Biochemist: The target is a winged helix-turn-helix transcriptional regulator from Actinomycetes.

Its sequence is: SFGRAAGWGVGRALWGGGGGGEPRSMRYSELSRLLAGVSQKMLTQTLRSLERDGLITRTVKPTVPVTVTYELTELGLSLHQMMRGLKSWAETHMDEVLAHRDTYDERDAG

The starting minibinder is: MKKFKKFLIKLFIIFAALFDPKEGEKYWKKLKKGELTEEDEEELRRAFQKASPETQSFILKLFILDALEYGAFDEEEEEEEEE

Backbone model:
Amino acid sequence: SFGRAAGWGVGRALWGGGGGGEPRSMRYSELSRLLAGVSQKMLTQTLRSLERDGLITRTVKPTVPVTVTYELTELGLSLHQMMRGLKSWAETHMDEVLAHRDTYDERDAG
Amino acid sequence: MKKFKKFLIKLFIIFAALFDPKEGEKYWKKLKKGELTEEDEEELRRAFQKASPETQSFILKLFILDALEYGAFDEEEEEEEEE
Repeated sequence: SFGRAAGWGVGRALWGGGGGGEPRSMRYSELSRLLAGVSQKMLTQTLRSLERDGLITRTVKPTVPVTVTYELTELGLSLHQMMRGLKSWAETHMDEVLAHRDTYDERDAG
Repeated sequence: MKKFKKFLIKLFIIFAALFDPKEGEKYWKKLKKGELTEEDEEELRRAFQKASPETQSFILKLFILDALEYGAFDEEEEEEEEE
């Protein structure tokens, strides 16, 4: 399942033509716990912004207690794939970037 | 908490190494060598807290998208992390 974690562009089975993706929903409390260093105000505003942009959907079920969950839309998934590509690029190329910086900076080394 | 620290720290270090090299390169090198300490991670968390609201929002959006998808990948399904 994790074979795609090494790169992006793996539009693979998660959304294979619009039906095969694996929906993941998380409760607000789960997200809040993952982001313990972030105020609830900031978390709530960020989730609202993502919902407004159509990147996630929020579901409210009238259970006791009320259940609020979030999950990616297709648009959100496409943006996430680009984000994973950036992470992969950095992991692959950052040492090259640092080497170029070192070469550039050596001209001023005293 | 491990998932948050691990992913958010990596992403923050990547952006810092690219766009604020004074501090970012130090943490990238530690990350690559497996030498990040809890103190380093706390320092990075504090730096995130001091970032502008716009920067915080941007990074949080990326993290939330990954958390919603990452939960589907099973890397953090209790594979080997328990510390």

Structural biologist: All structures here are computed, and every binding outcome is a prediction drawn from them rather than a measurement.

Biochemist: What do the binder mutations D74E and E75D do?

Structural biologist: Predicted binding is unchanged. The longer E74 reaches a salt bridge with target R84, while position 75 has no lasting contact with either side chain. The new charge pair brings no evident benefit, and the starting design remains the running best.

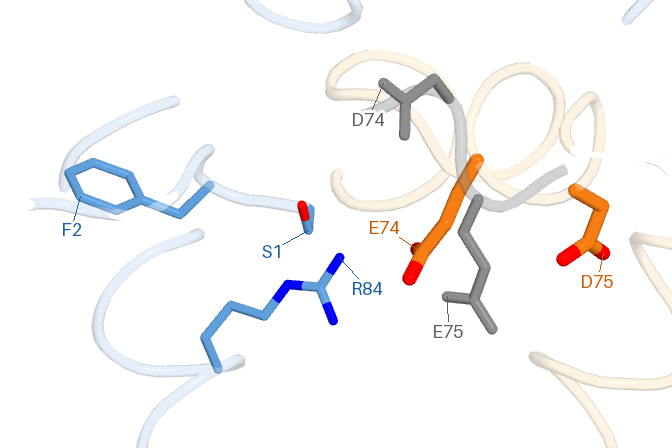
D74E and E75D with target S1, F2 and R84; old side chains are gray, new ones orange and target residues blue. Each close-up shows one of several predicted models, with close polar atoms joined by dashes; the text goes by what most predictions agree on, which may be fewer bonds.

Biochemist: How about K32Q with L62R?

Structural biologist: That variant is predicted to bind worse. Binder K32 normally pairs with target D95, and binder L62 rests against target M83. The variant cannot be placed reliably, so its contacts are unknown. Removing a salt bridge or putting charge against methionine could each be responsible.

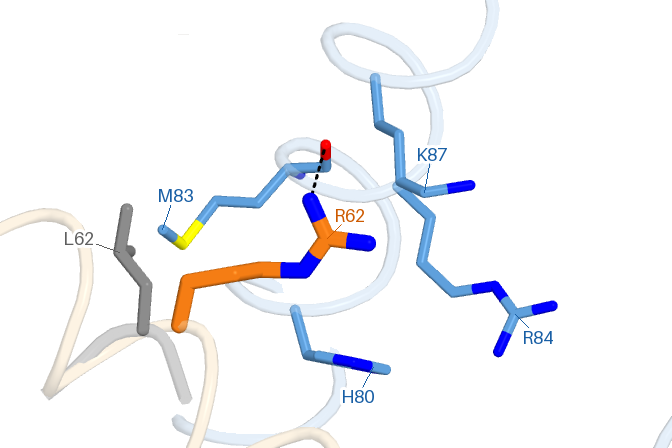
L62R with target H80, M83, R84 and K87.

Biochemist: And E25S with E69D?

Structural biologist: The predicted effect is neutral, so neither is kept. S25 still touches target L98 but lacks glutamate's salt bridge to target R101. The shorter D69 trades target L77 for L72, hydrogen bonds to target H80 and pairs with target R84. Gains and losses may cancel.

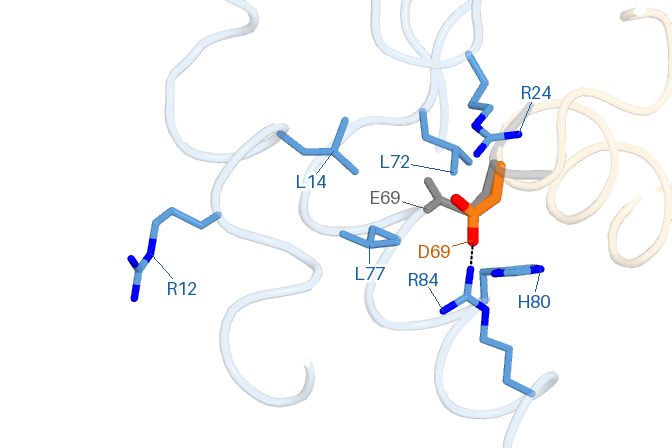
E69D with target L72, L77, H80 and R84.

Biochemist: What happens with P21E and I64R?

Structural biologist: Predicted binding is sharply reduced. Binder P21 only grazes target R101, whereas binder I64, on helix 4, nestles among target L35, T46, L47 and L50. No dependable arrangement emerges for the variant. Burying a charge in that mostly nonpolar pocket is the likelier cause, though the mutations are not separated.

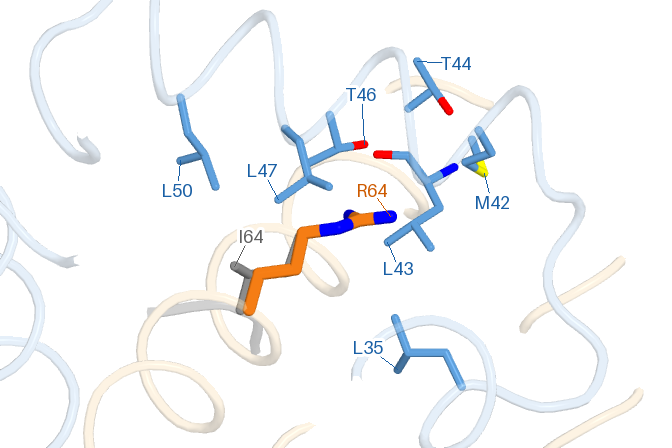
I64R with target L35, T46, L47 and L50.

Biochemist: What about F63I and D66E, both on helix 4?

Structural biologist: Predicted binding stays about the same. F63 lies against target L34 and L35, while the smaller isoleucine only skims L35. E66 preserves aspartate's hydrogen bond to target H80 and salt bridge to target R84, but leaves target M83. These conservative changes seem tolerated, and neither is retained.

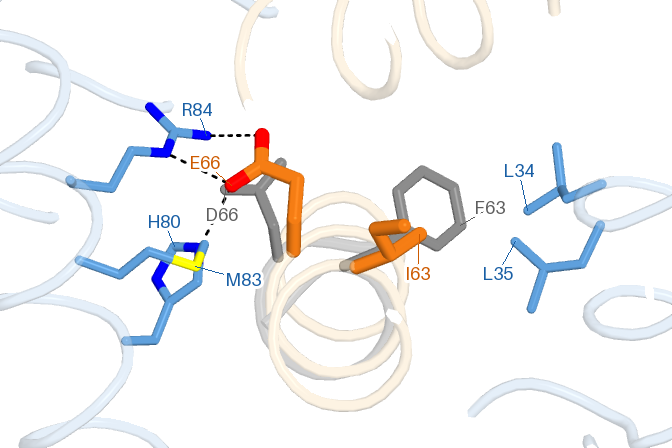
F63I and D66E with target L34, L35, H80, M83 and R84.

Biochemist: How do F15E and L18R fare on helix 1?

Structural biologist: They are predicted to destabilize the complex. F15 normally meets target L86, and L18 meets target M94 while its backbone hydrogen bonds to target R101. The variant's placement is too uncertain to read, but charged side chains plausibly make poor partners for leucine and methionine.

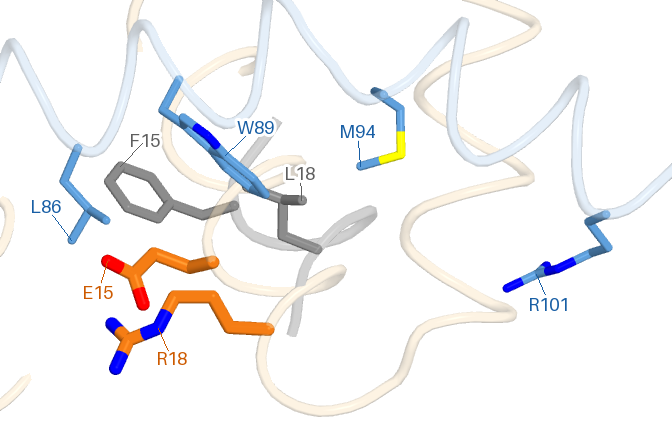
F15E and L18R with target L86, W89, M94 and R101.

Biochemist: What comes of K5S with L68I?

Structural biologist: This variant is predicted to bind better and becomes the running best. In the opening loop, S5 brushes target L34, where lysine has no stable contact. On helix 4, L68 touches target M26, I56, Y70 and L72, whereas I68 sits against target Y70, E71 and L72. The binder shifts, and its E69 also reaches target L72. Isoleucine, branched closer to the backbone, may seat the helix better, but either mutation could contribute.

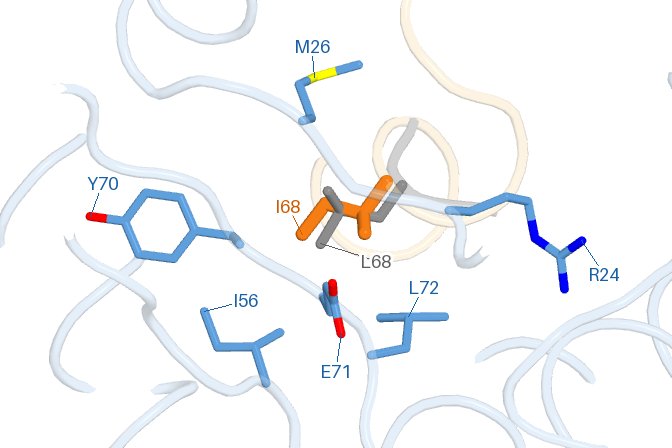
L68I with target M26, I56, Y70, E71 and L72.

Biochemist: From there, what do D66W and I68D do?

Structural biologist: The predicted effect is negative. W66 contacts target M83 and K87 and hydrogen bonds to the M83 backbone, but gives up aspartate's polar links to target H80 and R84. D68 leaves the strand around target L72 for a backbone hydrogen bond with target L14. The binder moves, and its K61 and I64 lose target T46. Both substitutions plausibly remove well-matched chemistry.

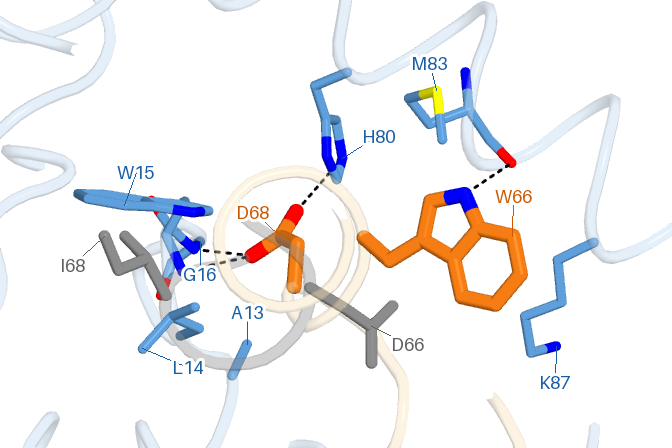
D66W and I68D, with the old binder laid onto the new pose, and target L14, W15, H80, M83 and K87.

Biochemist: And L8F with E83K?

Structural biologist: Predicted binding is essentially unchanged, so the running best stands. Binder L8 only grazes target L35, and phenylalanine finds no lasting partner. Position 83, at the binder's tail, stays free with either charge.

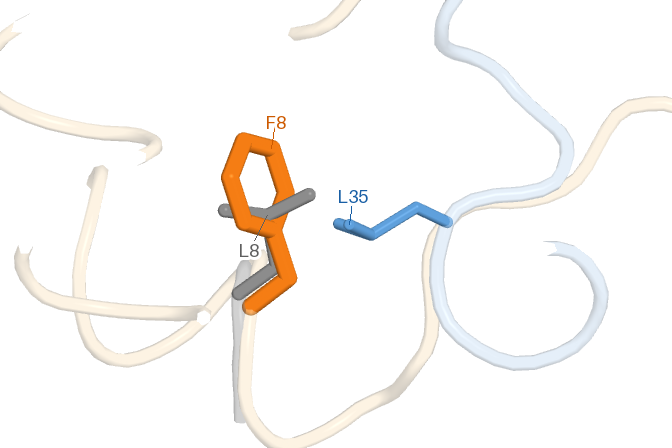
L8F with target L35.

Biochemist: What about E69H and E82V?

Structural biologist: They are predicted to bind about as well as the running best and are not adopted. H69 retains contact with target L72 and H80 but loses the salt bridge and backbone hydrogen bond to target R24. Binder position 82 stays unengaged, while binder F48 gains target V38. The R24 pairing appears dispensable.

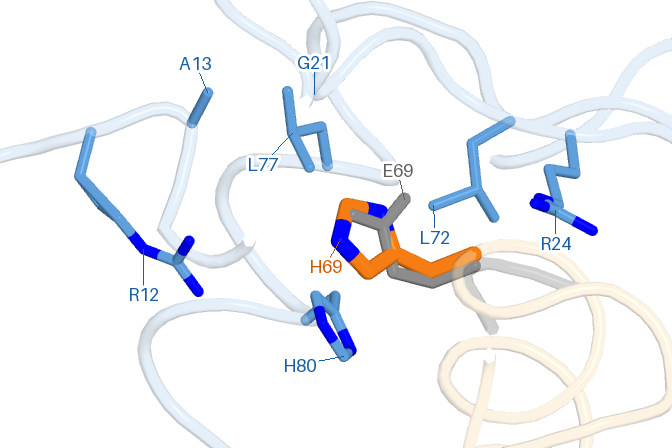
E69H with target R24, L72 and H80.

Biochemist: How does L18E with E82K turn out?

Structural biologist: Predicted binding is reduced. E18 gains a salt bridge to target R101 but loses leucine's contact with target M94 and the backbone bond to R101. The binder shifts, and its E25 stops pairing with R101. Binder K82 has no steady partner. Since variants with either charge at position 18 fare poorly, I infer a preference for a nonpolar side chain.

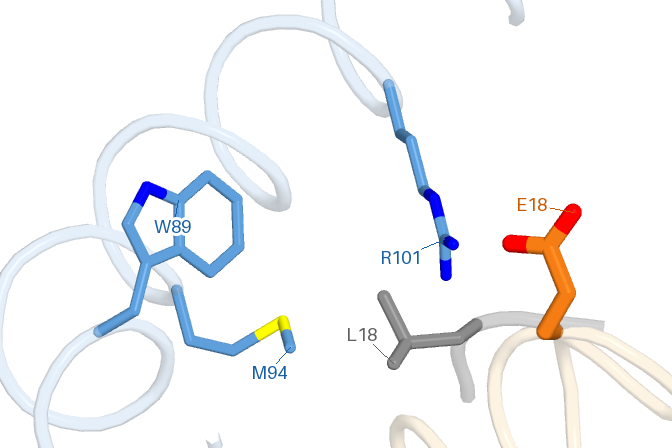
L18E with target W89, M94 and R101.

Biochemist: What do S57M and L62W do on helix 4?

Structural biologist: They are predicted to stabilize the complex, and both join the running best. S57 scarcely reaches target T46, while methionine stretches across target M42, Q45 and T46. W62 keeps leucine's contact with target M83 and extends to target L86 and K87. As the binder resettles, its F58 gains target M83, though its F7 and F15 lose their hold on that helix. The larger side chains probably cover more nonpolar surface, but their separate shares are unknown.

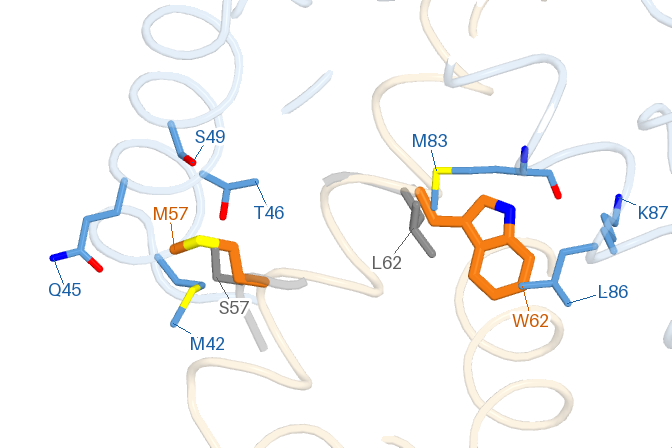
S57M and L62W with target M42, Q45, T46, M83, L86 and K87.

Biochemist: And F7R with A72P?

Structural biologist: Predicted binding is improved, making this the running best. F7 contacts target W8, whereas R7 just brushes target L34. In the loop after helix 4, P72 keeps alanine's contact with target M26 and exchanges target L34 for E30. Binder S5 gains a hydrogen bond to the backbone of target L34, and binder L60 reaches target T46. Proline may steady the loop, although the benefit could also come through those indirect changes.

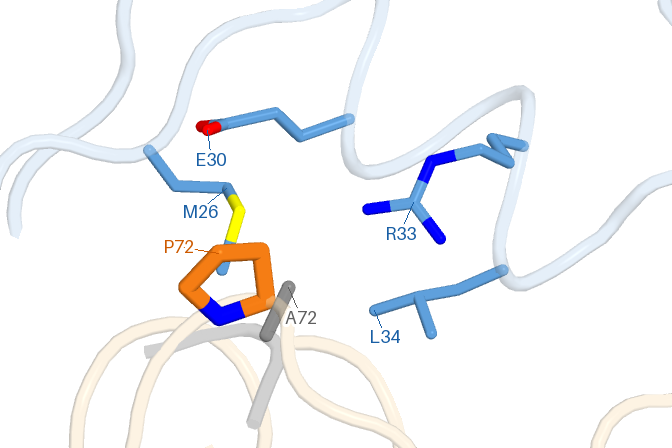
A72P with target M26, E30, R33 and L34.

Biochemist: What follows from I14H and F73S?

Structural biologist: The variant is predicted to bind worse. On helix 1, H14 keeps isoleucine's contacts with target K87 and E91 and adds a hydrogen bond to E91. S73 loses a faint touch on target L34. Elsewhere, binder K10 loses its salt bridge to target E91, and binder L18 its backbone bond to target R101. Other contacts form, however, so the cause is unclear.

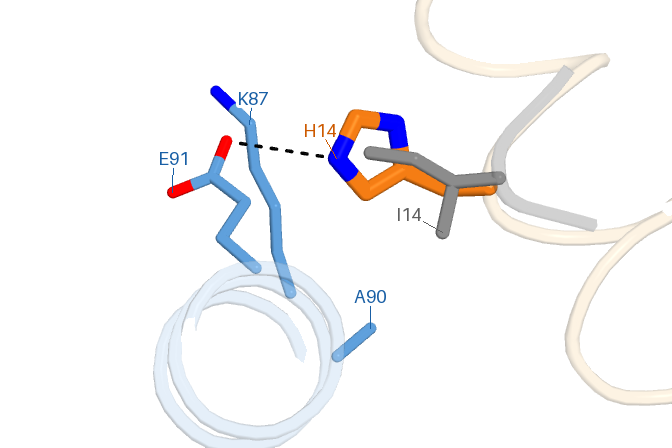
I14H with target K87, A90 and E91.

Biochemist: How about K2R and K3Y in the opening loop?

Structural biologist: The predicted effect is strongly negative. Both lysines only skim the target loop at A36 and G37. R2 remains marginal, and Y3 makes a backbone hydrogen bond with target G37. Meanwhile, binder S5, F58 and W62 lose their links to target L34, M83 and L86, respectively. A change at the edge may disturb the wider fit, though the local contacts don't explain so large a drop.

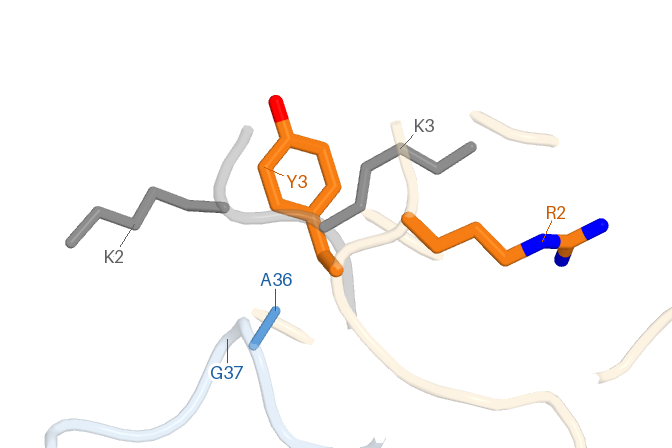
K2R and K3Y with target A36 and G37.

Biochemist: What happens with L8Q and L65V?

Structural biologist: That variant is predicted to bind far worse. Q8 replaces leucine's nonpolar contact with target L35 with a hydrogen bond to the backbone of target L34, and binder F4 and S5 lose their grip nearby. On helix 4, V65 keeps target L72 but touches target H80 and M83 instead of L79. Valine may be too short, glutamine may unsettle the opening loop, or both.

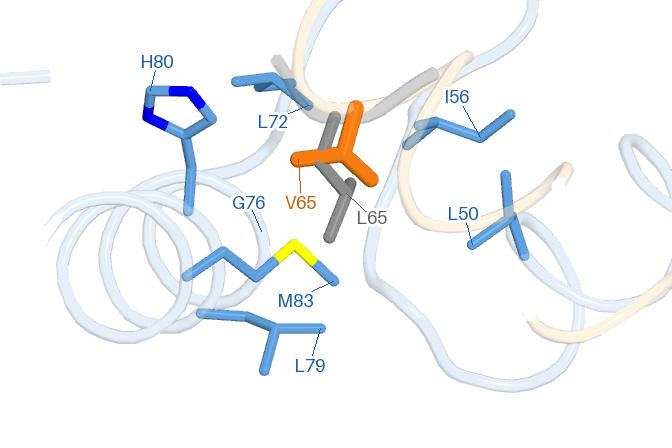
L65V with target L72, L79, H80 and M83.

Biochemist: And F4I with F73N?

Structural biologist: Together they are predicted to destabilize the complex. The F4 ring lies over target G37 and V38, where isoleucine makes no lasting contact. N73 loses a slight contact with target L34. Binder S5 and L8 also disengage from target L34 and L35, suggesting that F4 helps position this segment. Still, both variants replacing binder F73 fare worse, so it may matter too.

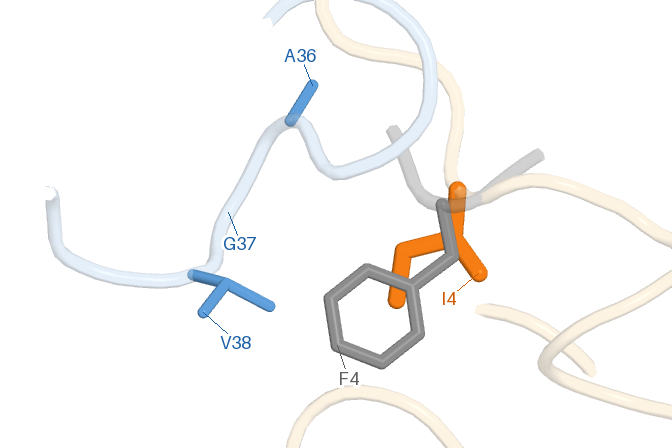
F4I with target A36, G37 and V38.

Biochemist: What do P21M and Y70F do?

Structural biologist: Predicted binding is about level, and neither is kept. M21 loses proline's contact with target R101, which now pairs with binder D20 instead of E25. Binder F70 lacks the hydroxyl for hydrogen bonding to target R84 but still lies against target H80 and R84. These exchanges may compensate for the losses.

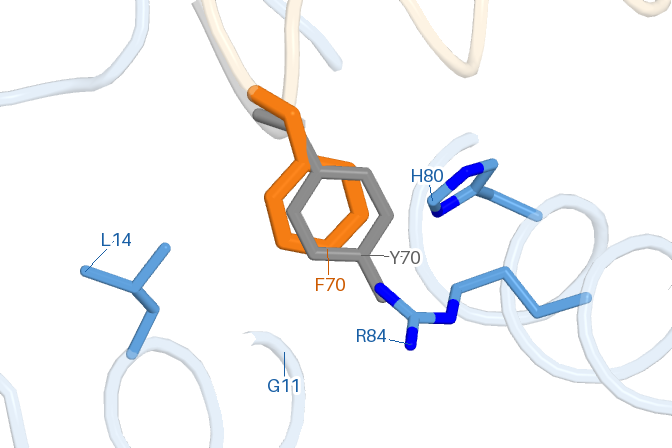
Y70F with target L14, H80 and R84.

Biochemist: How about P53W with Y70T?

Structural biologist: The predicted effect is neutral, leaving the running best in place. P53 hardly reaches target M42, while tryptophan covers target M42 and Q45, though binder M57 loses M42. T70 gives up target H80 and R84 and only grazes target R12 and W15. Added contact at one end of helix 4 may offset the loss at the other.

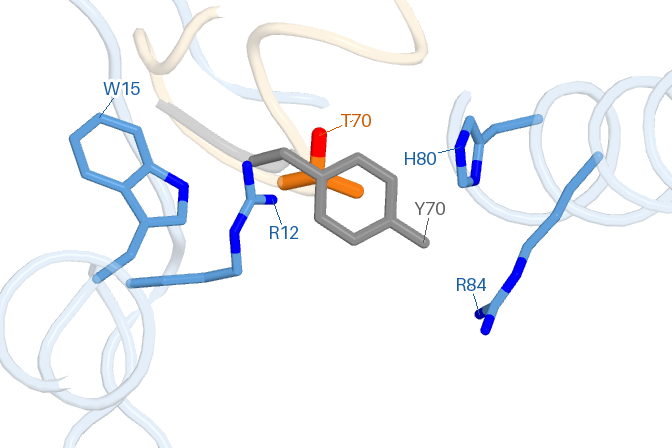
Y70T with target R12, W15, H80 and R84.

Biochemist: Which design is best overall?

Structural biologist: The one carrying K5S, F7R, S57M, L62W, L68I and A72P. It is predicted to bind far better than the starting design, and its interface is modeled with confidence.

Its sequence is: MKKFSKRLIKLFIIFAALFDPKEGEKYWKKLKKGELTEEDEEELRRAFQKASPETQMFILKWFILDAIEYGPFDEEEEEEEEE

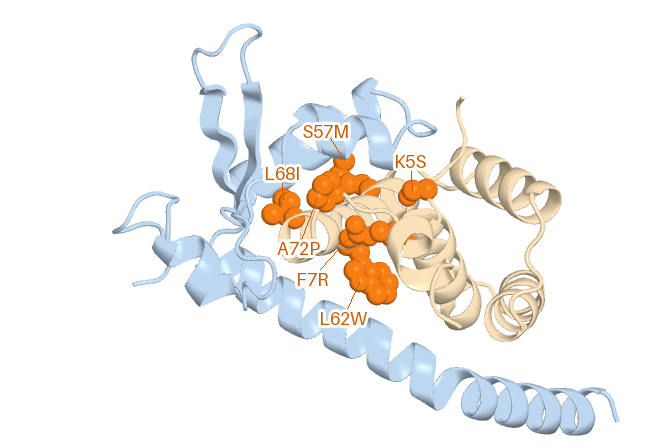
The final complex, with the target pale blue, the binder pale orange and side chains that differ from the start as orange spheres.

Biochemist: So what does this target want from a binder?

Structural biologist: The predictions favor a largely nonpolar face on binder helix 4. Its L60 and I64 cover the target patch around L35 and T46, while its L65 and I68 meet the region around target L72. Long M57 and aromatic W62, favored as a pair, extend that face toward target Q45 and L86, and binder P72 follows against target M26.

A second patch favors nonpolar binder residues I14, L18 and W28 along the target stretch from K87 to M94, bordered by salt bridges from binder E25 to target R101 and binder K32 to target D95. At the binder's beginning, aromatic F4, small polar S5 and nonpolar L8 suit the target segment from L34 to V38.

Binder positions 69 and 70 and the acidic tail appear tolerant. Because the mutations come in pairs, individual blame is tentative, but the predictions argue against charge at binder positions 15, 18, 62, 64 and 68, a shorter side chain at 65, and changes that dislodge the opening loop. They give little reward for an extra hydrogen bond or salt bridge, particularly when it costs a well-fitted nonpolar contact.